Designing a minibinder for the nucleoid-associated protein CCNA_00269

This site poses the problem of covering an oily surface while accommodating the polar groups beside it. The target, nucleoid-associated protein CCNA_00269 from Caulobacter vibrioides, offers helices and a loop rich in methionine and leucine, interspersed with glutamines and charged residues. All structures and binding changes here are computed predictions, not experimental observations.

Target sequence: MKDLGGLMKQAQAMQQKLADAQARLAETTVDGTSGGGMVTVTLMGNGELVRVLMDESLVQPGEGEVIADLIIAAHADAKKKLDAKQAQMMQDAAGPMAGLMGGLPGMKF

Starting binder, 86 residues: SPRLERAIIAFRLFNILYTDVMRFLERQARSLEEELERAERRGDREGAVRARRAKSRVEDLIFEVKFLHLQISVPMFMSILRLAEQ

A model of the two together, with the target as the first chain:
């Protein structure tokens, strides 16, 4: 049986983990690629697009639709990675608390 | 203690609300995934773009609601523990 002081220490640790995870995510960038690496898109942890890099060979007259499609694909790849990072952050911060509170009816994270 | 009982009831009601909101958002995400799949099968590029964008916005909201839930529920749980020590 866990005592109330031990539960409080675990909850306080969780609160600190949430704050730390939020700060870390705010400083994070993720890169997504497409076209075998010909296009790279960089997103901030808040989802803001901050960079698009393209292989010079791709930049040709009449290739606008191809370039646009590759940027969209690279962004989709970056977004998937950001979503995974956000999900991992949530699991690391909330996983122990969910277990701690899971014995009470109606309590889920 | 009446204060402890009220805190537990409030915490349970908050979590019921969270569960209902999440159930609704998850249903919306599934519906948009199905819409995306239908658009892709029929070659409707514009429809697929719209469905994909809408689904991404719902998934972002799901993350935000989960994060907000933790930010509120952890202090509520700590308050319950403090009251239980009295």
């Amino acid at each position: 049986m866990k005592d109330l002081g031990g539960l409080m220490k675990q909850a306080q640790a969780m609160q600190q983990k949430l704050a730390d995870a939020q700060a870390r995510l705010a400083e994070t960038t993720v890169d997504g690629t497409s076209g075998g690496g010909m296009v790279t898109v960089t997103l901030m942890g808040n989802g803001e697009l901050v960079r698009v890099l393209m292989d010079e060979s791709l930049v040709q007259p009449g290739e606008g639709e191809v370039i646009a499609d590759l940027i969209i694909a690279a962004h989709a790849d970056a977004k998937k990675k950001l979503d995974a990072k956000q999900a991992q952050m949530m699991q690391d911060a909330a996983g122990p608390m969910a277990g701690l509170m899971g014995g009470l009816p109606g309590m889920k994270f | 203690s009446p204060r402890l009982e009220r805190a537990i009831i409030a915490f349970r009601l908050f979590n019921i609300l969270y569960t209902d909101v999440m159930r609704f958002l998850e249903r919306q995400a599934r519906s948009l995934e199905e819409e995306l799949e239908r658009a892709e099968r029929r070659g409707d590029r514009e429809g697929a773009v719209r469905a994909r964008r809408a689904k991404s916005r719902v998934e972002d909201l799901i993350f935000e609601v989960k994060f907000l839930h933790l930010q509120i529920s952890v202090p509520m749980f700590m308050s319950i523990l403090r009251l239980a020590e009295q």

Every substitution is in the binder, whose second helix supplies most of the contacts. Each design is compared with the baseline, the best design up to that point.

1. What happens with R45K and L81Y? Both lie on the binder's second helix, where Arg45 has no lasting partner and Leu81 rests against target Leu7 and Met8. Computed binding goes down sharply, and the baseline stays. The model cannot place this binder reliably. Tyrosine may be too bulky for the spot, though the pair leaves the cause open.

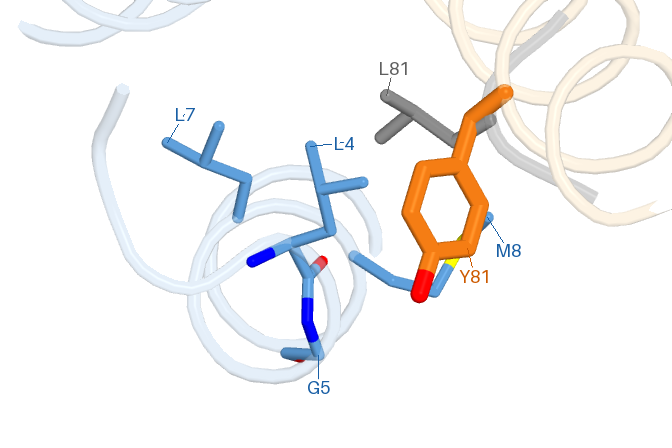
L81Y near target Leu4, Leu7 and Met8, with the old side chain gray, the new one orange and target residues blue. Each close-up shows one of several predicted models, with close polar atoms joined by dashes; some don't hold up in repeat predictions, and the text doesn't count them.

2. How does L81F fare alone? It replaces the same leucine, beside target Leu7 and Met8. The design is predicted to bind far worse and is set aside. Again no dependable arrangement emerges. Phenylalanine has no hydroxyl to blame, so the ring's size or shape is the likely problem.

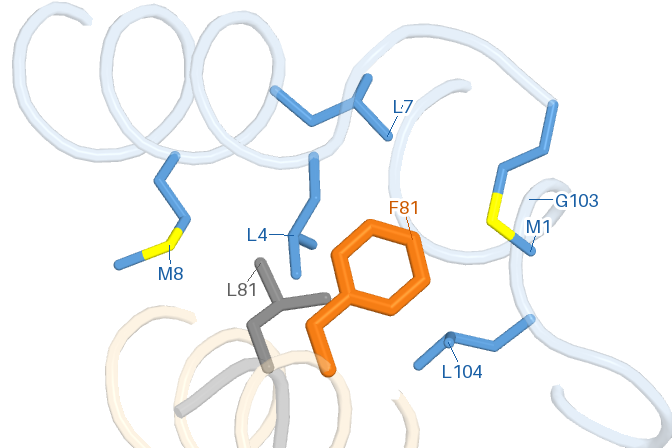
L81F near target Leu4, Leu7, Met8 and Leu104.

3. What do F77Y and M78Q do together? On the second helix, Phe77 touches target Met97, Leu100 and Met101, while Met78 touches target Met8, Ala11 and Gln12. The modelled interface deteriorates greatly, so neither is kept. The binder's placement becomes uncertain. Both substitutions bring polar groups to largely oily patches, where shedding water may go unrewarded.

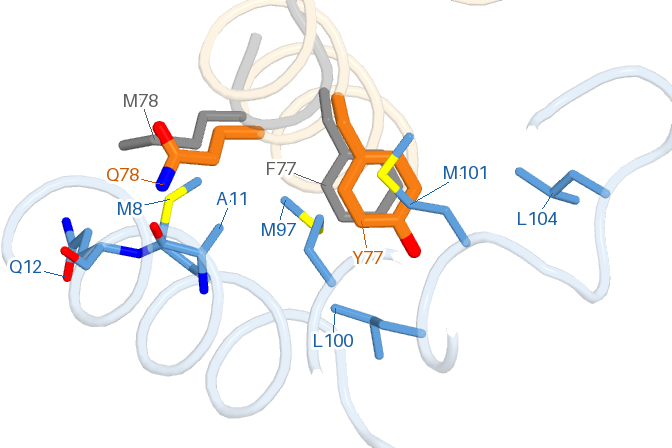
F77Y and M78Q laid onto the earlier pose, near target Met8, Ala11, Met97 and Met101.

4. What follows from F67I and L70V? Midway along the interface, binder Phe67 meets target Gln22, Met89 and Met90, and binder Leu70 meets target Leu18, Met90 and Ala94. The design is less likely to bind, by the model, and is dropped. It finds no convincing position. Shrinking both neighbors to side chains that branch near the backbone may leave this patch poorly filled.

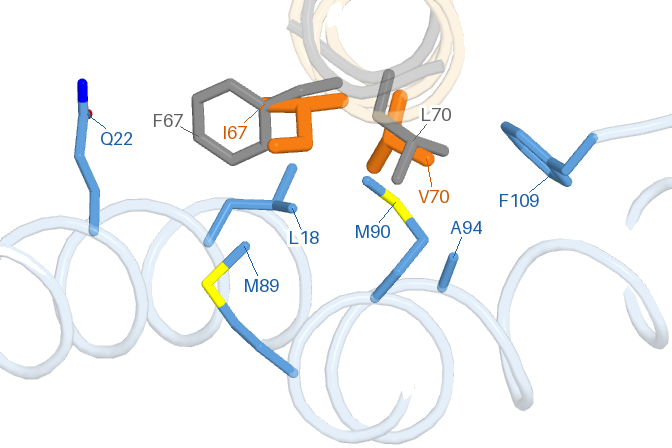
F67I and L70V laid onto the earlier pose, near target Leu18, Gln22, Met89 and Met90.

5. What is the effect of Y18H with R45K? Neither Tyr18, on the binder's first helix, nor Arg45 stays in touch with the target. Computed binding holds about level, and the baseline stands. The new residues also lack partners, while binder Met78 slips off target Gln12. The tolerance of R45K here points toward L81Y as the trouble in design 1.

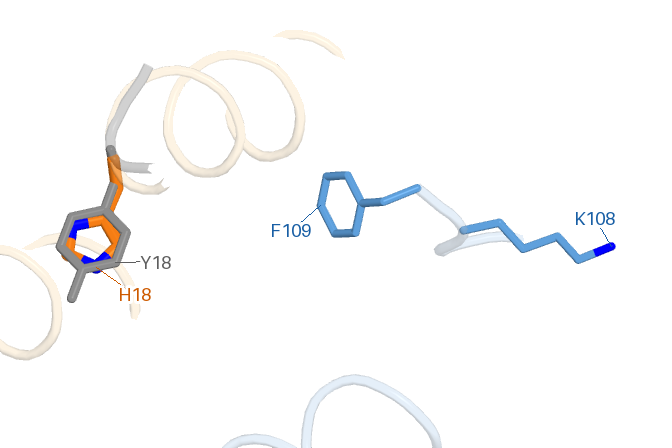
Y18H near target Lys108 and Phe109.

6. How does the interface respond to D60E and F63Y? Binder Asp60 forms a salt bridge with target Lys79, close to the like-charged target Asp83. A turn further on, binder Phe63 lies against target Gln86, Met89 and Met90. The pair is predicted to bind much worse and is discarded. No reliable complex is modelled. A buried hydroxyl or a repositioned acid could each be responsible.

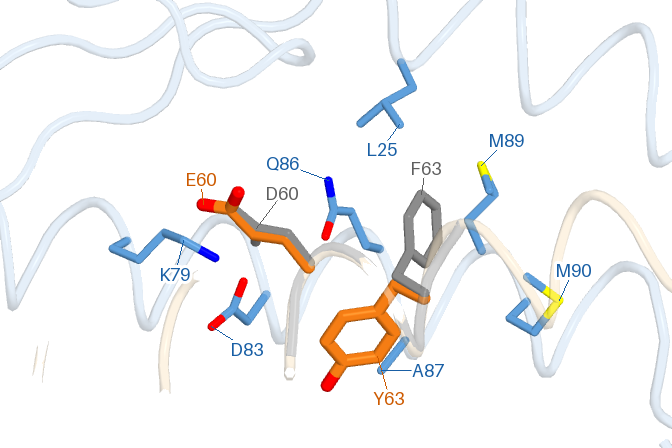
D60E and F63Y laid onto the earlier pose, near target Lys79, Asp83, Gln86 and Met90.

7. What does F77V do? Binder Phe77 covers target Met97, Leu100 and Met101. The modelled interface improves, and F77V enters the baseline. Val77 trades those partners for target Leu104, which binder Phe11 and Ile80 now also reach. Binder Ser73 meets target Met97, while binder Val74 and Met78 lose target Met97 and Gln12, respectively. Removing the ring probably lets the target's loop settle against the binder.

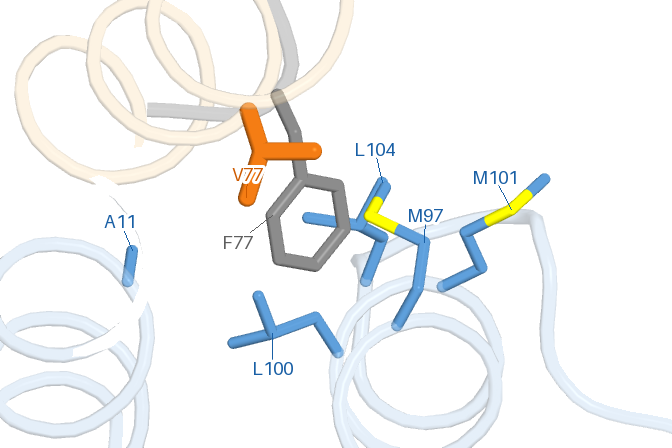
F77V near target Met97, Leu100, Met101 and Leu104.

8. What comes of K66E and E85R? On the second helix, Lys66 lies against target Met90 and Glu85 against target Leu4. Computed binding goes down steeply, and the baseline is retained. The binder adopts a different pose, in which neither new residue holds a contact. Both charges are reversed beside nonpolar partners, so the original contacts offer no clear explanation.

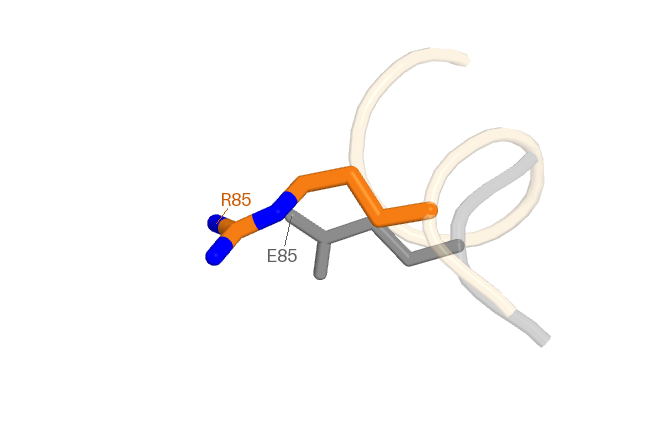
E85R, with the old binder laid onto the new pose and no target residue close enough to draw.

9. How do F67L and V74L work out? Binder Phe67 touches target Gln22, Met89 and Met90, and binder Val74, two turns along, touches target Met14 and Gln15. This design is predicted to bind better, and both substitutions carry forward. Leu67 exchanges target Met89 for Leu18, and Leu74 adds target Met97. Elsewhere, binder Arg12, Met78 and Ala84 gain contacts, though binder Phe63 loses target Leu25. Trimming one side chain while lengthening another may even out the fit, but their shares cannot be separated.

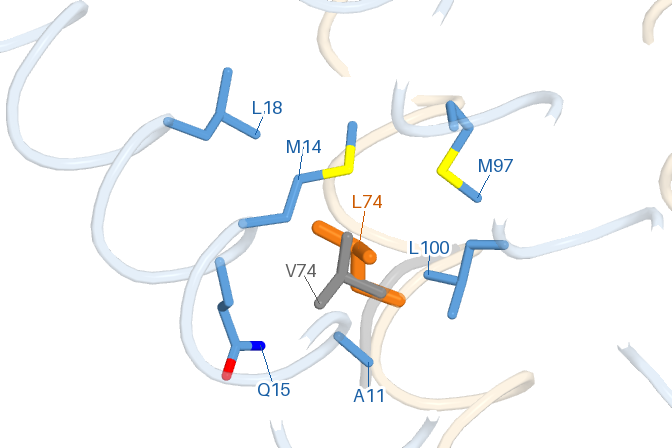
V74L near target Met14, Gln15, Leu18 and Met97.

10. What does F11V change? Phe11, on the binder's first helix, spans target Met101, Leu104 and Met107. Predicted binding is about the same, so Phe11 stays. Val11 keeps only target Met101, which binder Val77 now also touches, and binder Ala84 leaves target Leu4. The ring's extra reach seems dispensable.

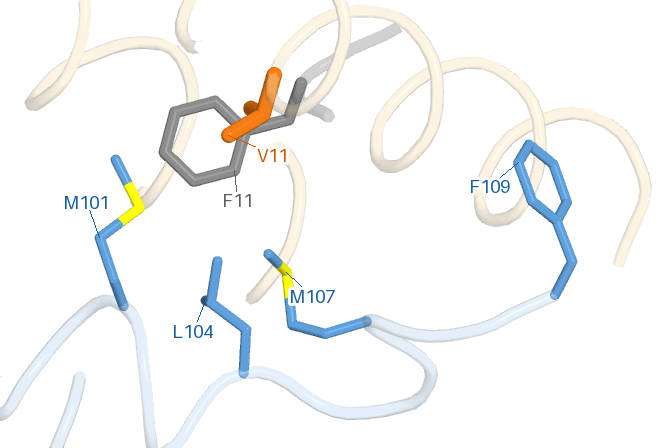
F11V near target Met101, Leu104 and Met107.

11. Where do E59R and E85M lead? At opposite ends of the contact strip, binder Glu59 sits near the like-charged target Asp83 and binder Glu85 rests on target Leu4. Computed binding goes up, and both join the baseline. Arg59 only grazes target Asp83, while Met85 keeps target Leu4. Binder Phe63 regains target Leu25, and binder Ala84 loses target Leu4. Relief of repulsion, an oilier partner for the leucine, or both could explain the gain.

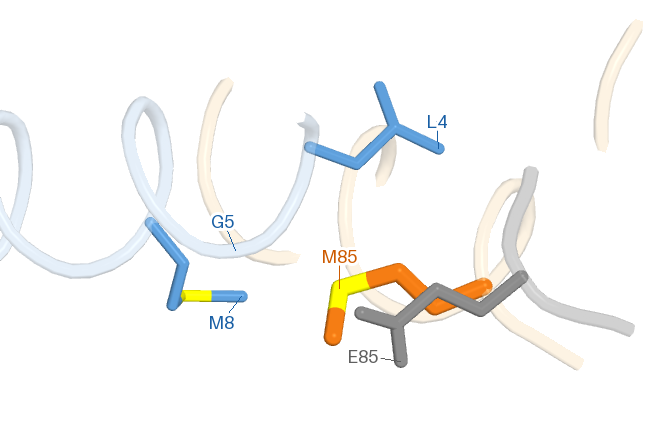
E85M near target Leu4, Gly5 and Met8.

12. What about R12Q? Arg12, on the binder's first helix, leans on target Met107 and Phe109. The modelled interface is about as good as before, and Arg12 remains. Gln12 keeps target Met107, loses Phe109 and hydrogen-bonds to the backbone of target Lys108. The exchange may simply balance out.

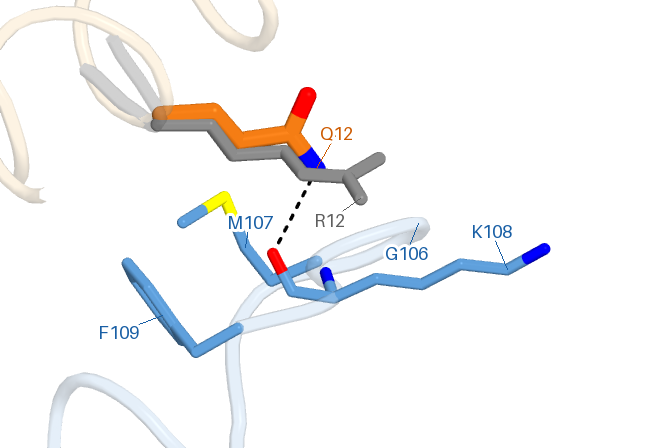
R12Q near target Met107, Lys108 and Phe109.

13. What is the result of S56D? Binder Ser56, at the charged edge of the site, just brushes target Lys79. Computed binding hardly moves, and the baseline is unchanged. Asp56 lies against that lysine but also approaches target Asp83, so attraction and repulsion may cancel.

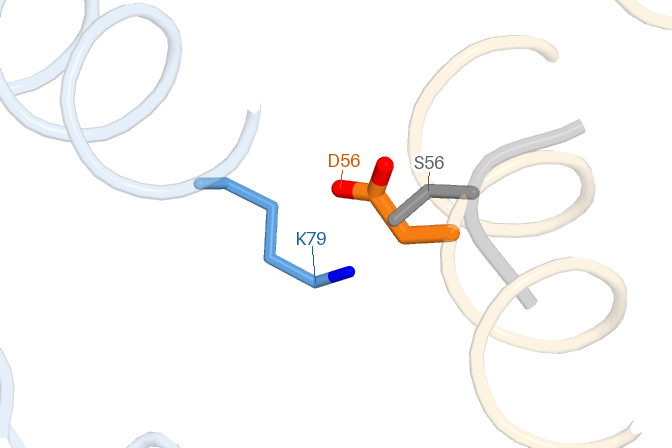
S56D near target Lys79.

14. How do D60R and Q71H compare with the baseline? Binder Asp60 pairs with target Lys79 near Asp83, and binder Gln71 hydrogen-bonds to target Gln22. The design is about as likely to bind, by the model, and is not adopted. Arg60 has no lasting partner, and binder Phe63 loses target Leu25. His71 preserves the hydrogen bond and lies against target Leu18 and Gln22. Either the salt bridge is worth little or the histidine compensates.

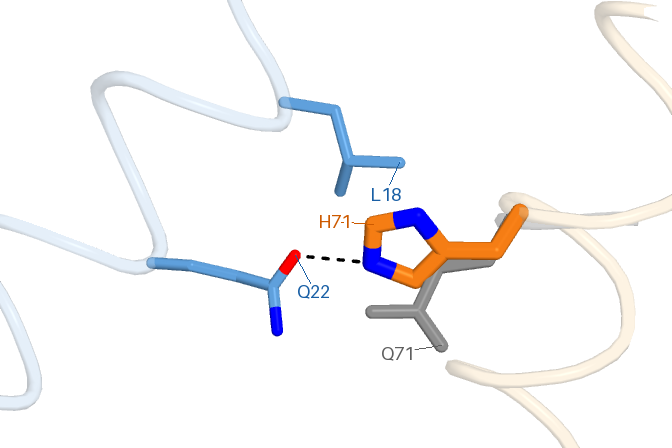
Q71H near target Leu18 and Gln22.

15. What does R53L bring? Arg53, on the binder's second helix, has no regular contact with the target. Predicted binding stays much the same, as does the baseline. Leu53 also finds no partner, presumably because this position lies outside the interface.

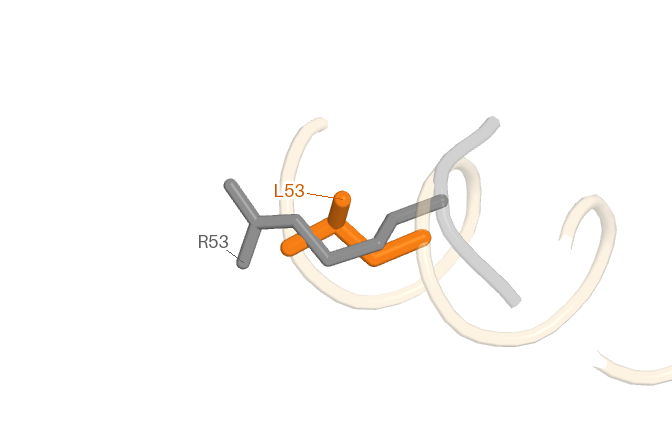
R53L, with no target residue close enough to draw.

16. What happens when F11I accompanies L70E? Binder Phe11 touches target Met101, Leu104 and Met107, while binder Leu70 nestles among target Leu18, Met90, Ala93 and Met97. The modelled interface deteriorates, and both are left behind. Ile11 retains only target Met101, now shared with binder Val77. Glu70 retains only target Met97, and binder Leu67 loses target Met90. Since F11V was tolerated, the likelier cause is the charge placed in an oily pocket.

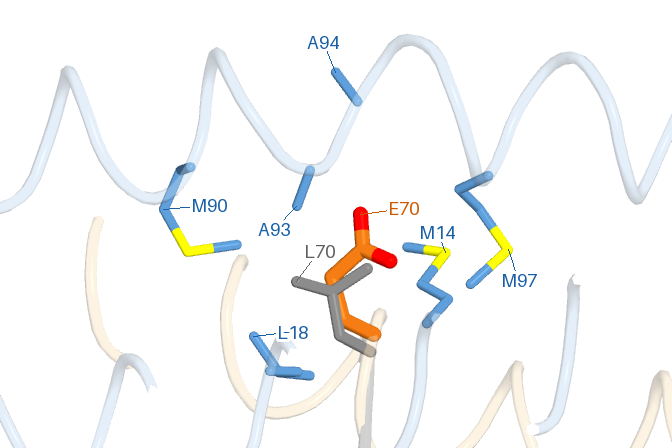
L70E near target Leu18, Met90, Ala93 and Met97.

17. How does R12K fare? Binder Arg12 lies along target Met107 and Phe109. Computed binding is essentially unchanged, so the arginine stays. Lys12 holds target Met107, gives up Phe109 and hydrogen-bonds to the backbone of target Gly106. This position appears to accept various long polar side chains.

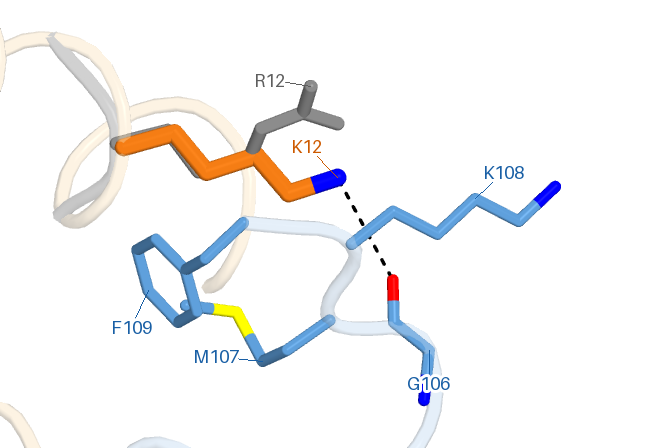
R12K near target Gly106, Met107 and Phe109.

18. What do D60W and M78T produce? Binder Asp60 makes the salt bridge to target Lys79, and binder Met78 stretches across target Met8, Ala11 and Gln12. The design is predicted to bind worse and is not kept. Trp60 makes no lasting contact, and Thr78 reaches only target Met8. Design 14 tolerated losing the salt bridge, so the shortened side chain at 78 is the stronger suspect.

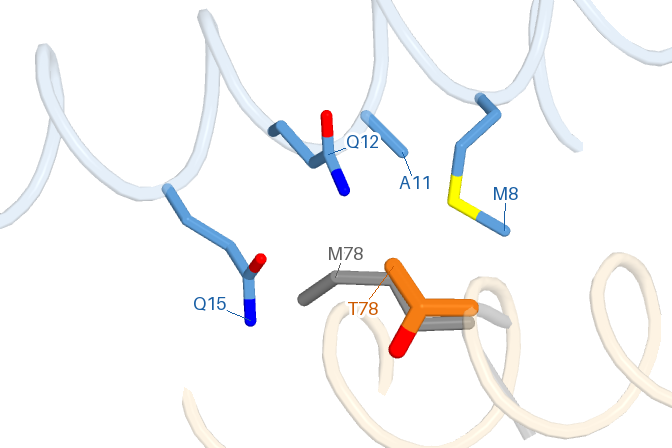
M78T near target Met8, Ala11 and Gln12.

19. What follows from L70F with L81A? Binder Leu70 contacts target Leu18, Met90, Ala93 and Met97, and binder Leu81 contacts target Leu7, Met8 and Leu104. Computed binding goes down, and the baseline holds. Phe70 adds target Met14, but Ala81 keeps only target Met8, and binder Leu67 loses target Met90. A new salt bridge joins binder Arg45 to target Glu65. A gap at 81 or crowding at 70 may outweigh these additions.

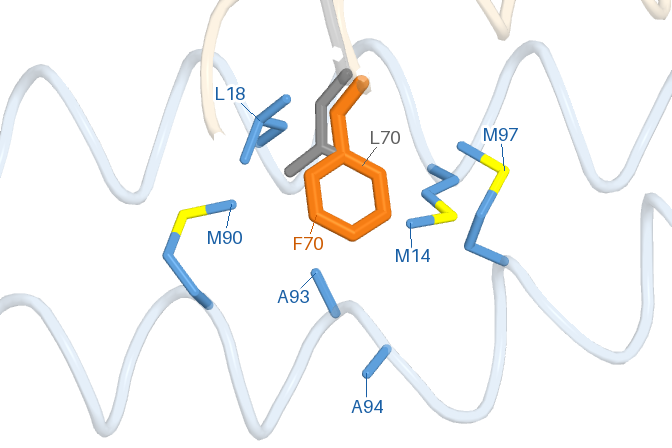
L70F near target Met14, Leu18, Met90 and Met97.

The best design overall is design 11, which carries E59R, F67L, V74L, F77V and E85M. It is predicted to bind far better than the starting binder, and its interface is modelled with confidence.

Final binder: SPRLERAIIAFRLFNILYTDVMRFLERQARSLEEELERAERRGDREGAVRARRAKSRVRDLIFEVKLLHLQISLPMVMSILRLAMQ

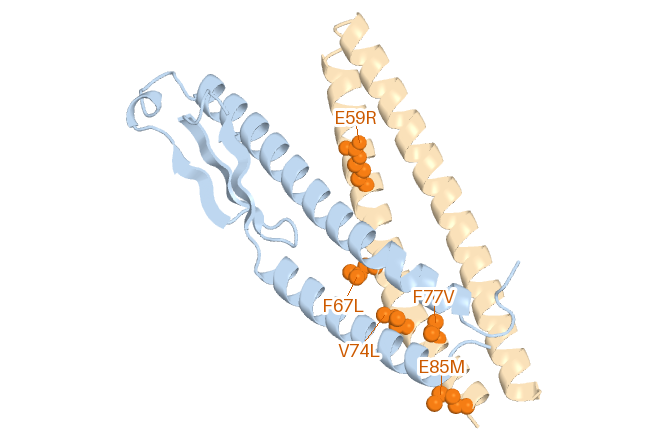
The final complex, with the target pale blue, the binder pale orange and side chains that differ from the start as orange spheres.

For this target, the predictions favor a well-fitted nonpolar strip along the binder's second helix. Phe63, Leu67, Leu70 and Leu74 cover the patch around target Leu18 and Met90, while Met78, Leu81 and Met85 cover the stretch from target Leu4 to Gln12. The clearest evidence, from single substitutions, favors valine over phenylalanine at binder position 77, beside target Leu104, and leucine over phenylalanine at 81.

At the margins, the model favors replacing the acids at binder positions 59 and 85 with arginine and methionine, tested only as a pair. Binder position 71 suits a hydrogen-bonding partner for target Gln22, and positions 11, 12, 53 and 56 allow some latitude. The predictions argue against aromatic rings at 81. More tentatively, because these substitutions came in pairs, they also discourage added polarity at 63, 70, 77 or 78, shorter side chains at 70, 78 or 81, and the combination of K66E and E85R.